How do you grip a surface that is both acidic and greasy? The target, a plasmid stabilization system protein from Alphaproteobacteria, presents helices and a strand on which glutamates sit among hydrophobic side chains. A binder has to cover the nonpolar parts without stranding the charges.

Target sequence: MTEERFEVELTQGAEDDLETIHVYLAEHRSAEAAESLLDAFLEKIHTLERYPDRGSIPKELETLGIREFRQVLLDPYRLIYRVIGSKVFILVIADGRRDMQALLERRLLAR

The starting binder, 64 residues with two helices: MLTEEDYERIQSFIEQLKAFKEERDEKKKELSPEEYKEWAKEKGHELLLEMLALLREIRERRRQ

Here is the predicted structure of the unmutated complex.
Amino acid sequence: MTEERFEVELTQGAEDDLETIHVYLAEHRSAEAAESLLDAFLEKIHTLERYPDRGSIPKELETLGIREFRQVLLDPYRLIYRVIGSKVFILVIADGRRDMQALLERRLLAR
Amino acid sequence: MLTEEDYERIQSFIEQLKAFKEERDEKKKELSPEEYKEWAKEKGHELLLEMLALLREIRERRRQ
Repeated sequence: MTEERFEVELTQGAEDDLETIHVYLAEHRSAEAAESLLDAFLEKIHTLERYPDRGSIPKELETLGIREFRQVLLDPYRLIYRVIGSKVFILVIADGRRDMQALLERRLLAR
Repeated sequence: MLTEEDYERIQSFIEQLKAFKEERDEKKKELSPEEYKEWAKEKGHELLLEMLALLREIRERRRQ
């Protein structure tokens, strides 16, 4: 397979999500849990730089006919992104065990 | 596109993260549980902010 590299960027919303989750884990779980999140996130960036098409389409959006977003797991969180040209835009990082419908509609489809 | 310099900065941060893991193990032995928890929260948050700042700098360079 030819190696292509995509430029991965976080929106401000995704940066805020990550910081909020990291602070939560450090405060309410452990320093080790917060650190593991950071490790996992860096590994996902590396994967998205090379294989952004491996993510699935969020079912909450697919049922609305919206197929332009993809997701990968940052267990237990879902990392939602969009590929435009050679760029990957990470848009939302959120707990995937909750009902995601309203969140994704508000964060990705509003306005 | 990521430049060679961008890759070097990312690798340097990964090395900082590895060093933090080693320091954490030592601090866990040295500090009381309460002191360790506070140290680890502060240090971990600093590393997160450094990572985010690095990613922002790379993004901002590409906007020009």

All structures and outcomes here come from computational prediction, with nothing measured in an assay. Each round changes binder residues in the reference, the best design so far.

## Round 1

Q: Binder Lys21, in the first helix, salt-bridges target Asp39, while His45, in the second, hydrogen-bonds to target Glu19. Is Lys21Pro/His45Phe a stronger binder?

A: No, it is predicted to be weaker, with no reliable pose. Proline disrupts helices and phenylalanine cannot donate that hydrogen bond, so either could be responsible.

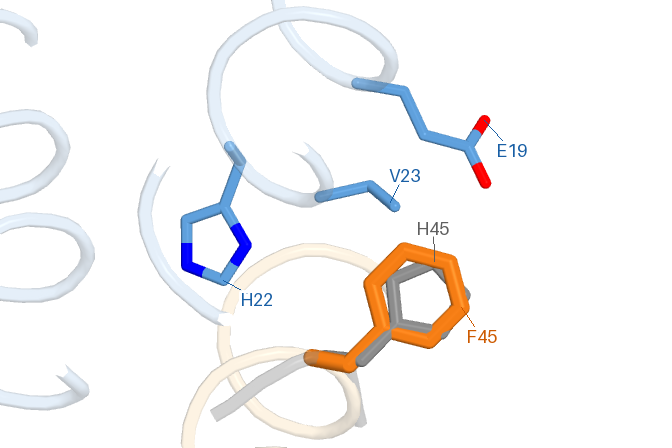
His45Phe, laid onto the earlier design's pose, near Glu19, His22 and Val23, with the old side chain gray, the new one orange and target residues blue. Throughout, dashed lines are the polar contacts of just the one model drawn; the description keeps to bonds found in a majority of the models.

## Round 2

Q: Binder Met1 hydrogen-bonds through backbone to target Glu7, which Arg62 salt-bridges. Is the target held less tightly after Met1Gly/Arg62Asn?

A: No, more tightly in the model, and this becomes the reference. Gly1 makes no lasting contact, while Asn62 packs against Glu7 and hydrogen-bonds to it. A neutral polar partner seems sufficient here, though the contacts don't explain the gain.

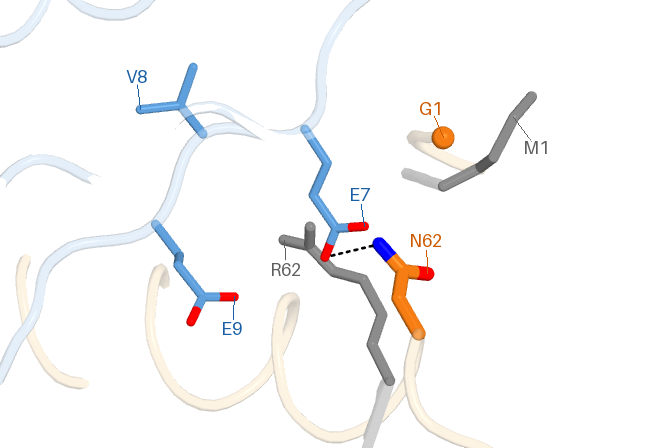
Arg62Asn and Met1Gly with target Glu7, Val8 and Glu9.

## Round 3

Q: Binder Phe20 rests on target Glu35, and Leu48 nestles among target Leu18, Glu19, His22 and Leu38. Does Phe20Asn/Leu48Ile improve on the reference?

A: No, predicted binding is poorer and the pose is uncertain. Asparagine gives up a broad nonpolar face, and isoleucine's early branch may fit less well.

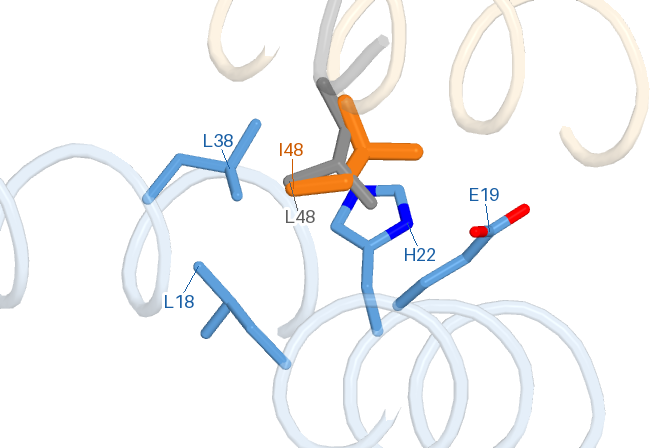
Leu48Ile with target Leu18, Glu19, His22 and Leu38.

## Round 4

Q: Binder Phe13 packs against target Leu42, and Lys21 lies along target Glu35 while pairing with Asp39. If built, would Phe13Tyr/Lys21Pro beat the reference?

A: Probably not; it is predicted to fall far short, with no dependable pose. Proline is again a suspect, though tyrosine may also push a hydroxyl into a greasy contact.

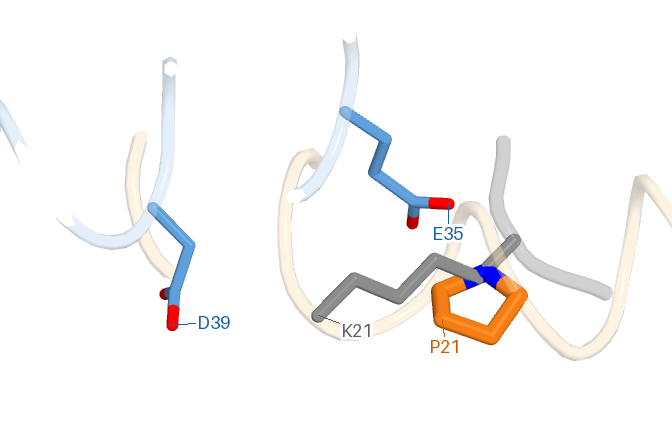
Lys21Pro with target Glu35 and Asp39.

## Round 5

Q: Binder Leu55 grazes target Leu10 and Phe41. Arg63 salt-bridges target Glu9 but sits near the like-charged Lys87. What does Leu55Asp/Arg63Leu do to binding?

A: Predicted binding drops sharply, and no clear pose emerges. Burying aspartate beside hydrophobic residues is probably costly, and the Glu9 pairing goes too.

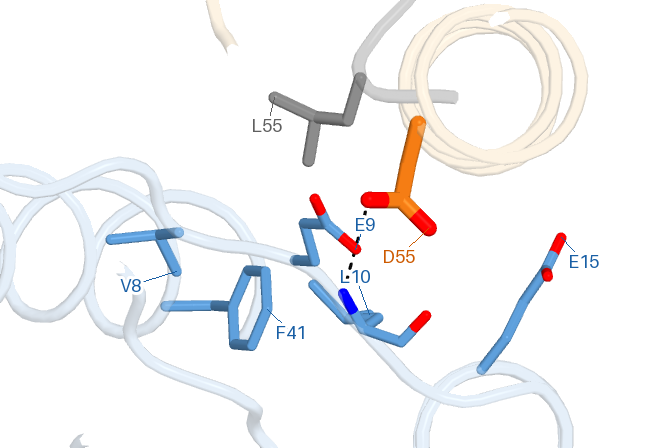
Leu55Asp with target Val8, Glu9, Leu10, Glu15 and Phe41.

## Round 6

Q: In the binder's second helix, Leu49 brushes target Glu19 and Leu52 packs on target Glu15. Is Leu49Ser/Leu52Phe a stronger binder?

A: No, it is predicted to be much weaker, without a trustworthy pose. The ring may crowd Glu15, and serine favors a helix less than leucine does.

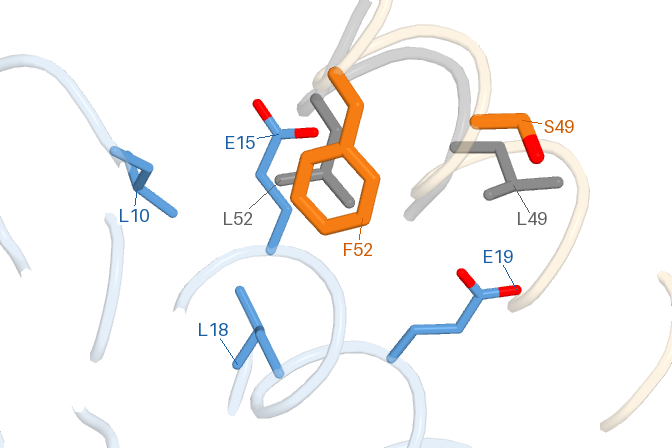
Leu52Phe and Leu49Ser with target Leu10, Glu15, Leu18 and Glu19.

## Round 7

Q: Binder Lys28 salt-bridges target Glu32, and Leu48 reaches target Leu18 and Leu38. Does Lys28Thr/Leu48Lys loosen the grip?

A: Yes, greatly, according to the model, which finds no convincing pose. Threonine cannot form the salt bridge, and lysine likely brings charge into a partly hydrophobic pocket.

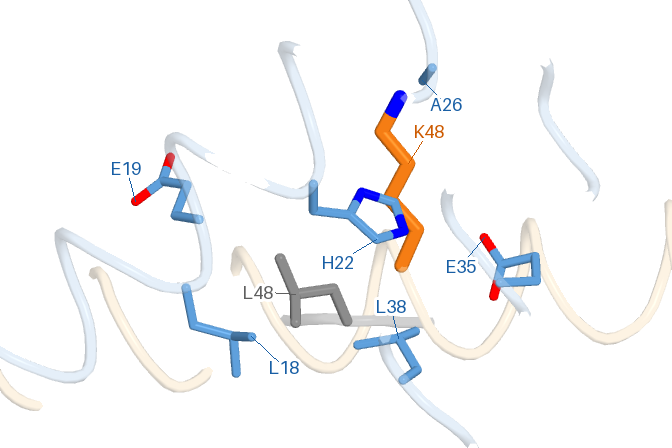
Leu48Lys with target Leu18, Glu19, His22, Ala26, Glu35 and Leu38.

## Round 8

Q: Binder Lys28 pairs with target Glu32, while Leu49 only skims target Glu19. Is Lys28His/Leu49His the better binder?

A: No, it is predicted to be poorer. His49 hydrogen-bonds to Glu19, but His28 has no steady partner and binder His45 stops packing on Glu19. The new bond apparently fails to cover those losses.

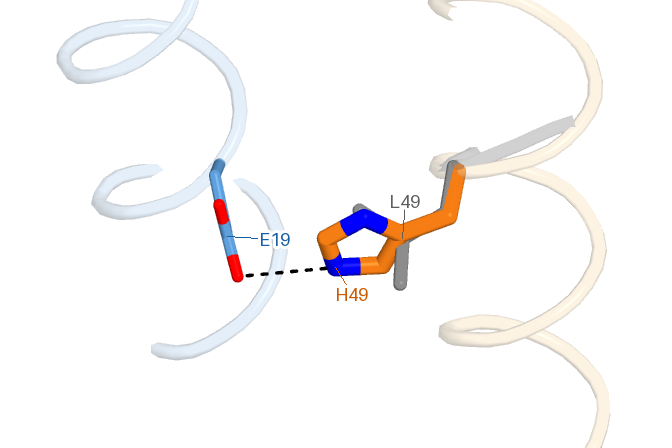
Leu49His with target Glu19.

## Round 9

Q: Binder Lys21 meets target Glu35 and Asp39, and Leu52 covers target Glu15. Would Lys21Arg/Leu52Asn outdo the reference?

A: Probably not; predicted binding is far weaker and the pose unresolved. Arginine keeps the charge, so suspicion leans toward losing leucine's packing, though neither change is tested alone.

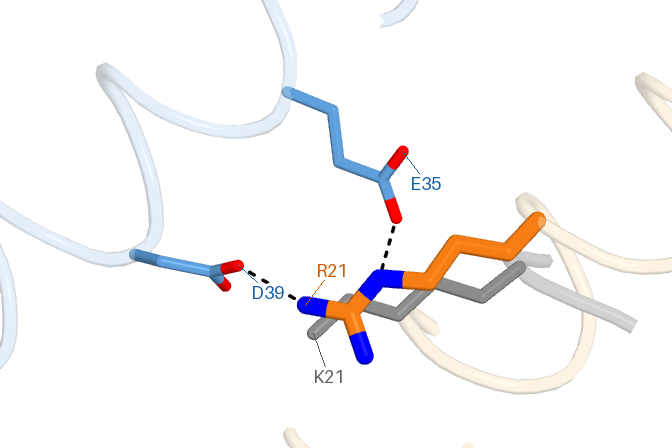
Lys21Arg with target Glu35 and Asp39.

## Round 10

Q: Binder Lys37 hydrogen-bonds to the backbone of target Glu27, and Asn62 to target Glu7. What happens to binding with Lys37Val/Asn62Lys?

A: It decreases in the prediction, leaving no reliable pose. Valine's side chain cannot hydrogen-bond, and a positive charge facing Glu7 evidently does not rescue the pair.

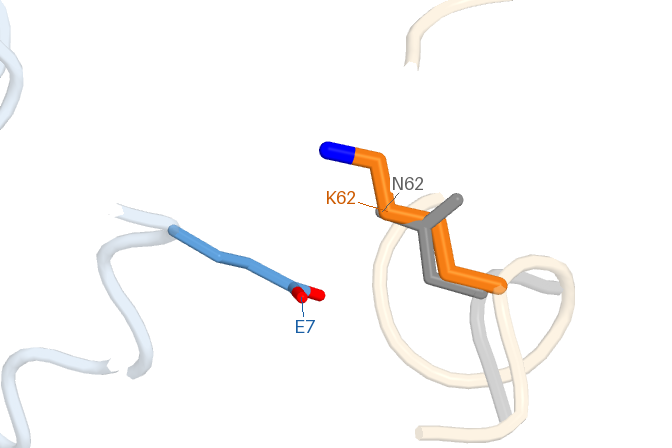
Asn62Lys with target Glu7.

## Round 11

Q: Binder Leu49 lies at the edge of target Glu19, with Leu52 against target Glu15. Does Leu49Phe/Leu52Tyr bind more strongly?

A: No, far more weakly by prediction, and its placement is uncertain. Rings on neighboring helical turns may not fit where the leucines do.

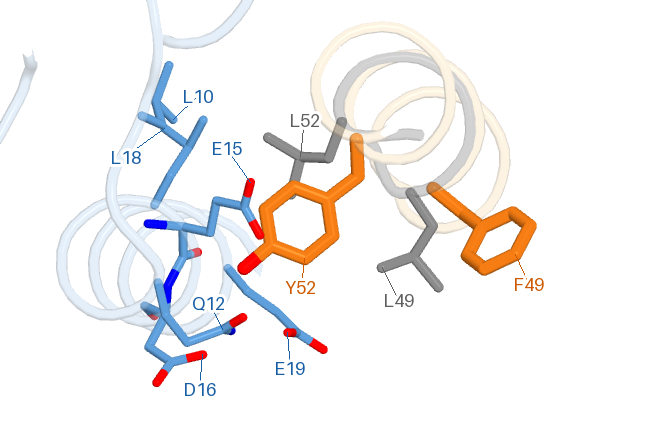
Leu52Tyr and Leu49Phe with target Leu10, Gln12, Glu15, Asp16, Leu18 and Glu19.

## Round 12

Q: Binder Phe20 covers target Glu35, and Leu48 sits between target Leu18, Glu19, His22 and Leu38. Is the target bound less tightly after Phe20Ile/Leu48Arg?

A: Yes, much less tightly in the model, with no settled pose. Arginine may suit the pocket's leucines as poorly as lysine, and isoleucine offers less surface than phenylalanine.

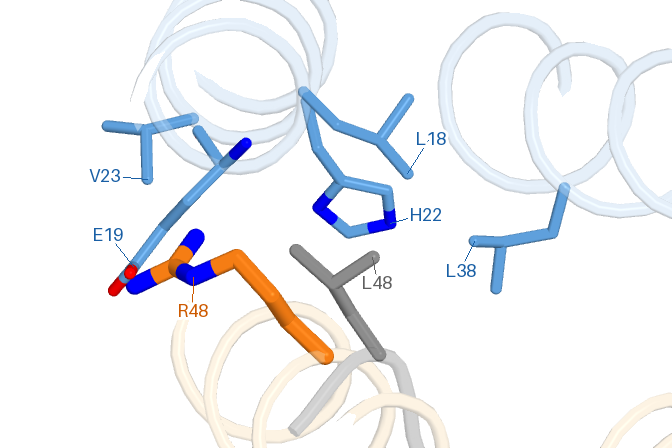
Leu48Arg, laid onto the earlier design's pose, with target Leu18, Glu19, His22, Val23 and Leu38.

## Round 13

Q: Binder Leu2, in the opening loop, grazes target Glu49. Arg24 packs on target Glu32 and salt-bridges Glu35. Does Leu2Tyr/Arg24Met make a better binder?

A: Yes, it is predicted to, and it becomes the reference. Tyr2 packs on target Glu7 and Glu49 and hydrogen-bonds to the backbone of Val8. Met24 lies across target Ala31, Glu32 and Glu35, and binder Leu17 picks up target Leu38 as Leu48 lets go of it. Glutamates have nonpolar stems, and the added packing plausibly outweighs the lost salt bridge.

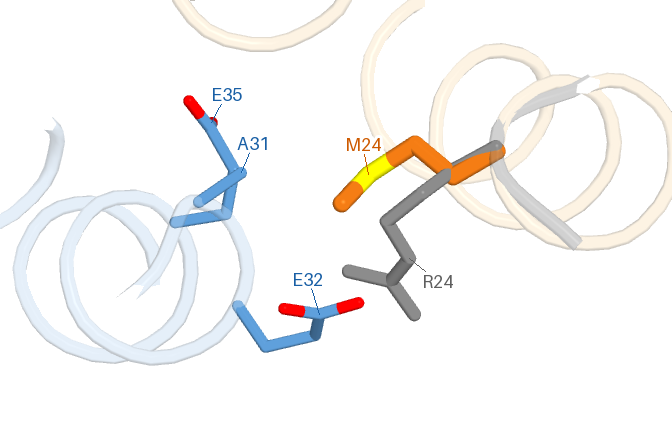
Arg24Met with target Ala31, Glu32 and Glu35.

## Round 14

Q: Binder His45 hydrogen-bonds to target Glu19, and Leu48 now touches target Leu18, Glu19 and His22. Would His45Trp/Leu48Phe beat the reference?

A: Probably not; it is predicted to trail badly, without a credible pose. The bulkier rings may hold the binder's helix away from the target.

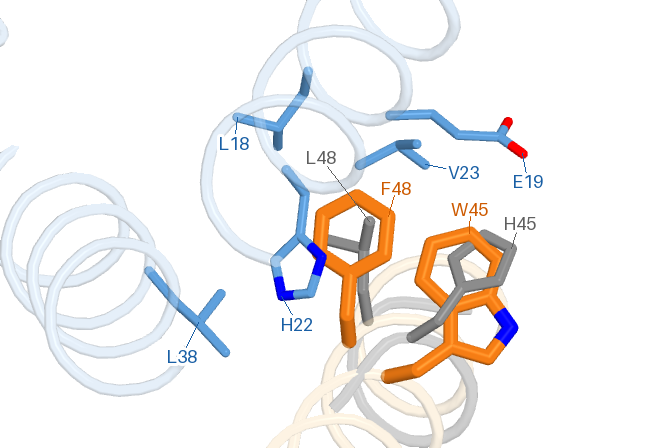
Leu48Phe and His45Trp with target Leu18, Glu19, His22, Val23 and Leu38.

## Round 15

Q: Binder Glu4 has no steady target contact, and Ala40 just reaches target Ala31. How does binding respond to Glu4Arg/Ala40Met?

A: It falls steeply in the prediction, and the pose is unclear. Methionine may lack room, but such sparse contacts explain little.

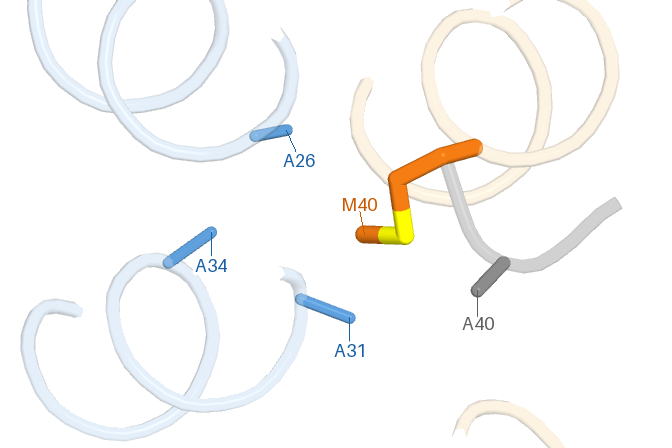
Ala40Met with target Ala26, Ala31 and Ala34.

## Round 16

Q: Binder Lys41 salt-bridges target Glu27, and Leu52 rests on target Glu15. Is Lys41Leu/Leu52Met stronger?

A: No, it is predicted to be far weaker. Leu41 packs on target Ala26, Met52 still meets Glu15, and Leu48 regains target Leu38. Glu27 loses both the salt bridge and its backbone bond to binder Lys37, which may contribute, but the contacts hardly explain so large a drop.

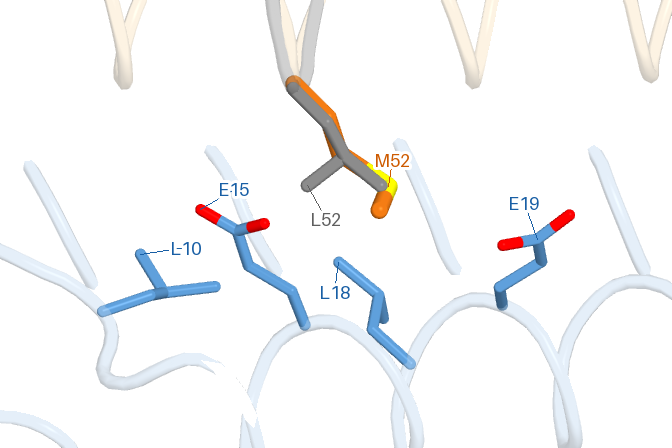
Leu52Met with target Leu10, Glu15, Leu18 and Glu19.

## Round 17

Q: Binder Lys41 pairs with target Glu27. Arg59 packs on target Glu9, hydrogen-bonds to Leu10's backbone and salt-bridges Glu15. Does Lys41Phe/Arg59Lys weaken the hold?

A: No, predicted binding is about equal, and the reference stays. Phe41 packs on target Val23 and Ala26, Lys59 keeps only Glu9, and Tyr2 gains a hydrogen bond to target Glu49. These gains may offset the polar losses, so the Glu27 salt bridge looks replaceable.

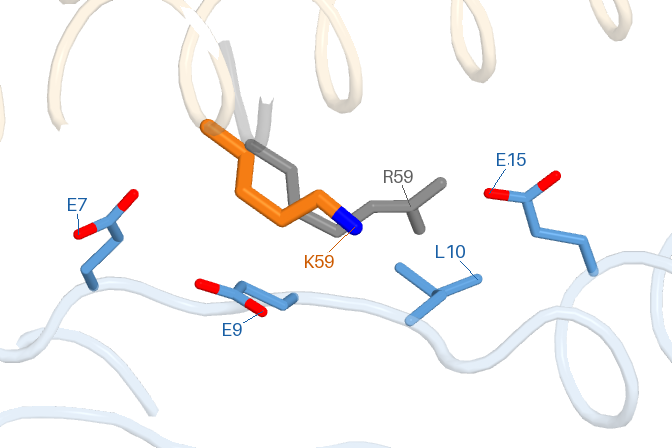
Arg59Lys with target Glu7, Glu9, Leu10 and Glu15.

## Round 18

Q: Binder Leu49 lightly touches target Glu19, and Leu52 leans on target Glu15. Is Leu49Met/Leu52His an improvement?

A: No, predicted binding is much poorer, with no firm pose. Every pair that replaces Leu52 has fared badly, suggesting that leucine's particular shape matters.

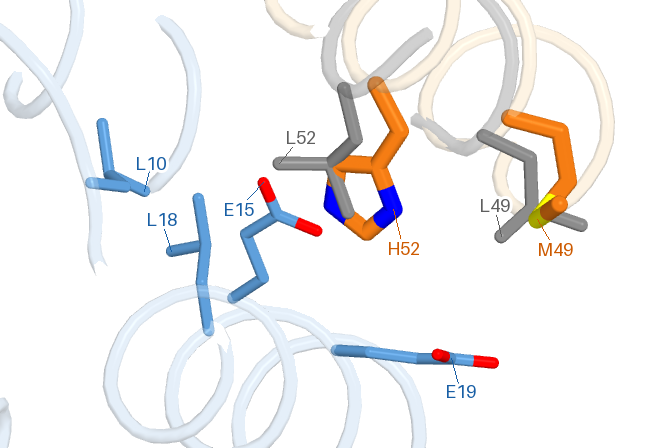
Leu52His and Leu49Met, laid onto the earlier design's pose, with target Leu10, Glu15, Leu18 and Glu19.

## Round 19

Q: Binder Gly44 barely reaches target His22 and Glu35, and Leu55 skims target Leu10, Phe41 and Ile45. Would Gly44Asn/Leu55Phe beat the reference?

A: Most likely, yes, says the prediction, and both substitutions are kept. Asn44 packs on target His22 and Ala34 and hydrogen-bonds to the backbone of Ala31 and Glu35. Phe55 packs on target Leu10 and Ile45. Both seem to fill spare room with matching chemistry.

Elsewhere, binder Ile14 gains target His46, Tyr2 hydrogen-bonds to target Glu49, and Arg59 shifts from target Glu9 to Thr11. The hydrogen bonds from binder Lys37 and His45 are lost.

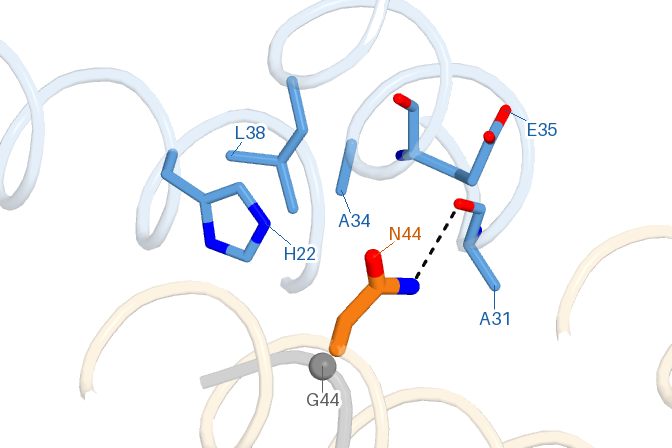
Gly44Asn with target His22, Ala31, Ala34, Glu35 and Leu38.

## What this target wants

The best design carries Met1Gly/Leu2Tyr/Arg24Met/Gly44Asn/Leu55Phe/Arg62Asn. It has a confidently modelled interface and is predicted to bind far better than the start.

Final sequence: GYTEEDYERIQSFIEQLKAFKEEMDEKKKELSPEEYKEWAKEKNHELLLEMLALFREIRERNRQ

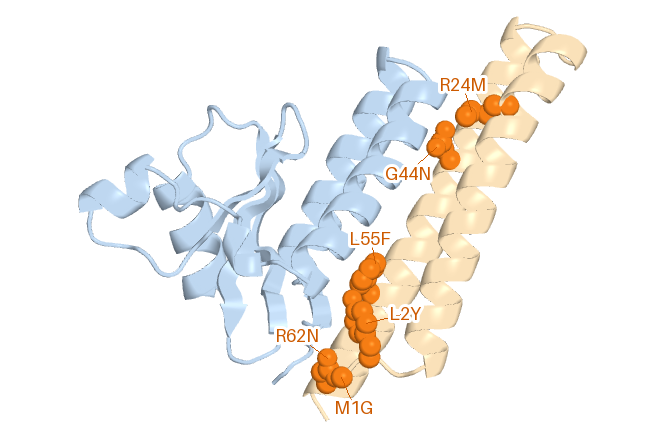
The final complex, with the target pale blue, the binder pale orange and side chains that differ from the start as orange spheres.

Because substitutions come in pairs, each position's preference is an inference. The predictions favor a hydrophobic center, with binder Phe13, Leu17, Met51 and Phe55 covering target Leu10, Leu38, Phe41, Leu42 and Ile45. They also favor nonpolar packing on glutamates: binder Phe20 and Met24 on target Glu35, Leu48 on Glu19 and His22, and Leu52 on Glu15.

Around that center, the favored design keeps positive charges, with binder Lys21 at target Asp39, Lys28 at Glu32, Lys41 at Glu27, and Arg56 and Arg59 at Glu15, although Lys41 and Arg59 can be exchanged together at no evident cost. Neutral hydrogen bonders suit other spots: binder Tyr2 at target Glu49, Asn44 against the target's helical backbone, and Asn62, which ends up at target Glu9.

The predictions argue against proline at binder position 21, aspartate at 55, added bulk at 45 and any of the tested replacements for Leu48 or Leu52. They favor larger side chains where contact is loose and the chemistry matches, as at 2, 44 and 55, though the variants enlarging 40 or 49 show that a light touch does not guarantee a gain.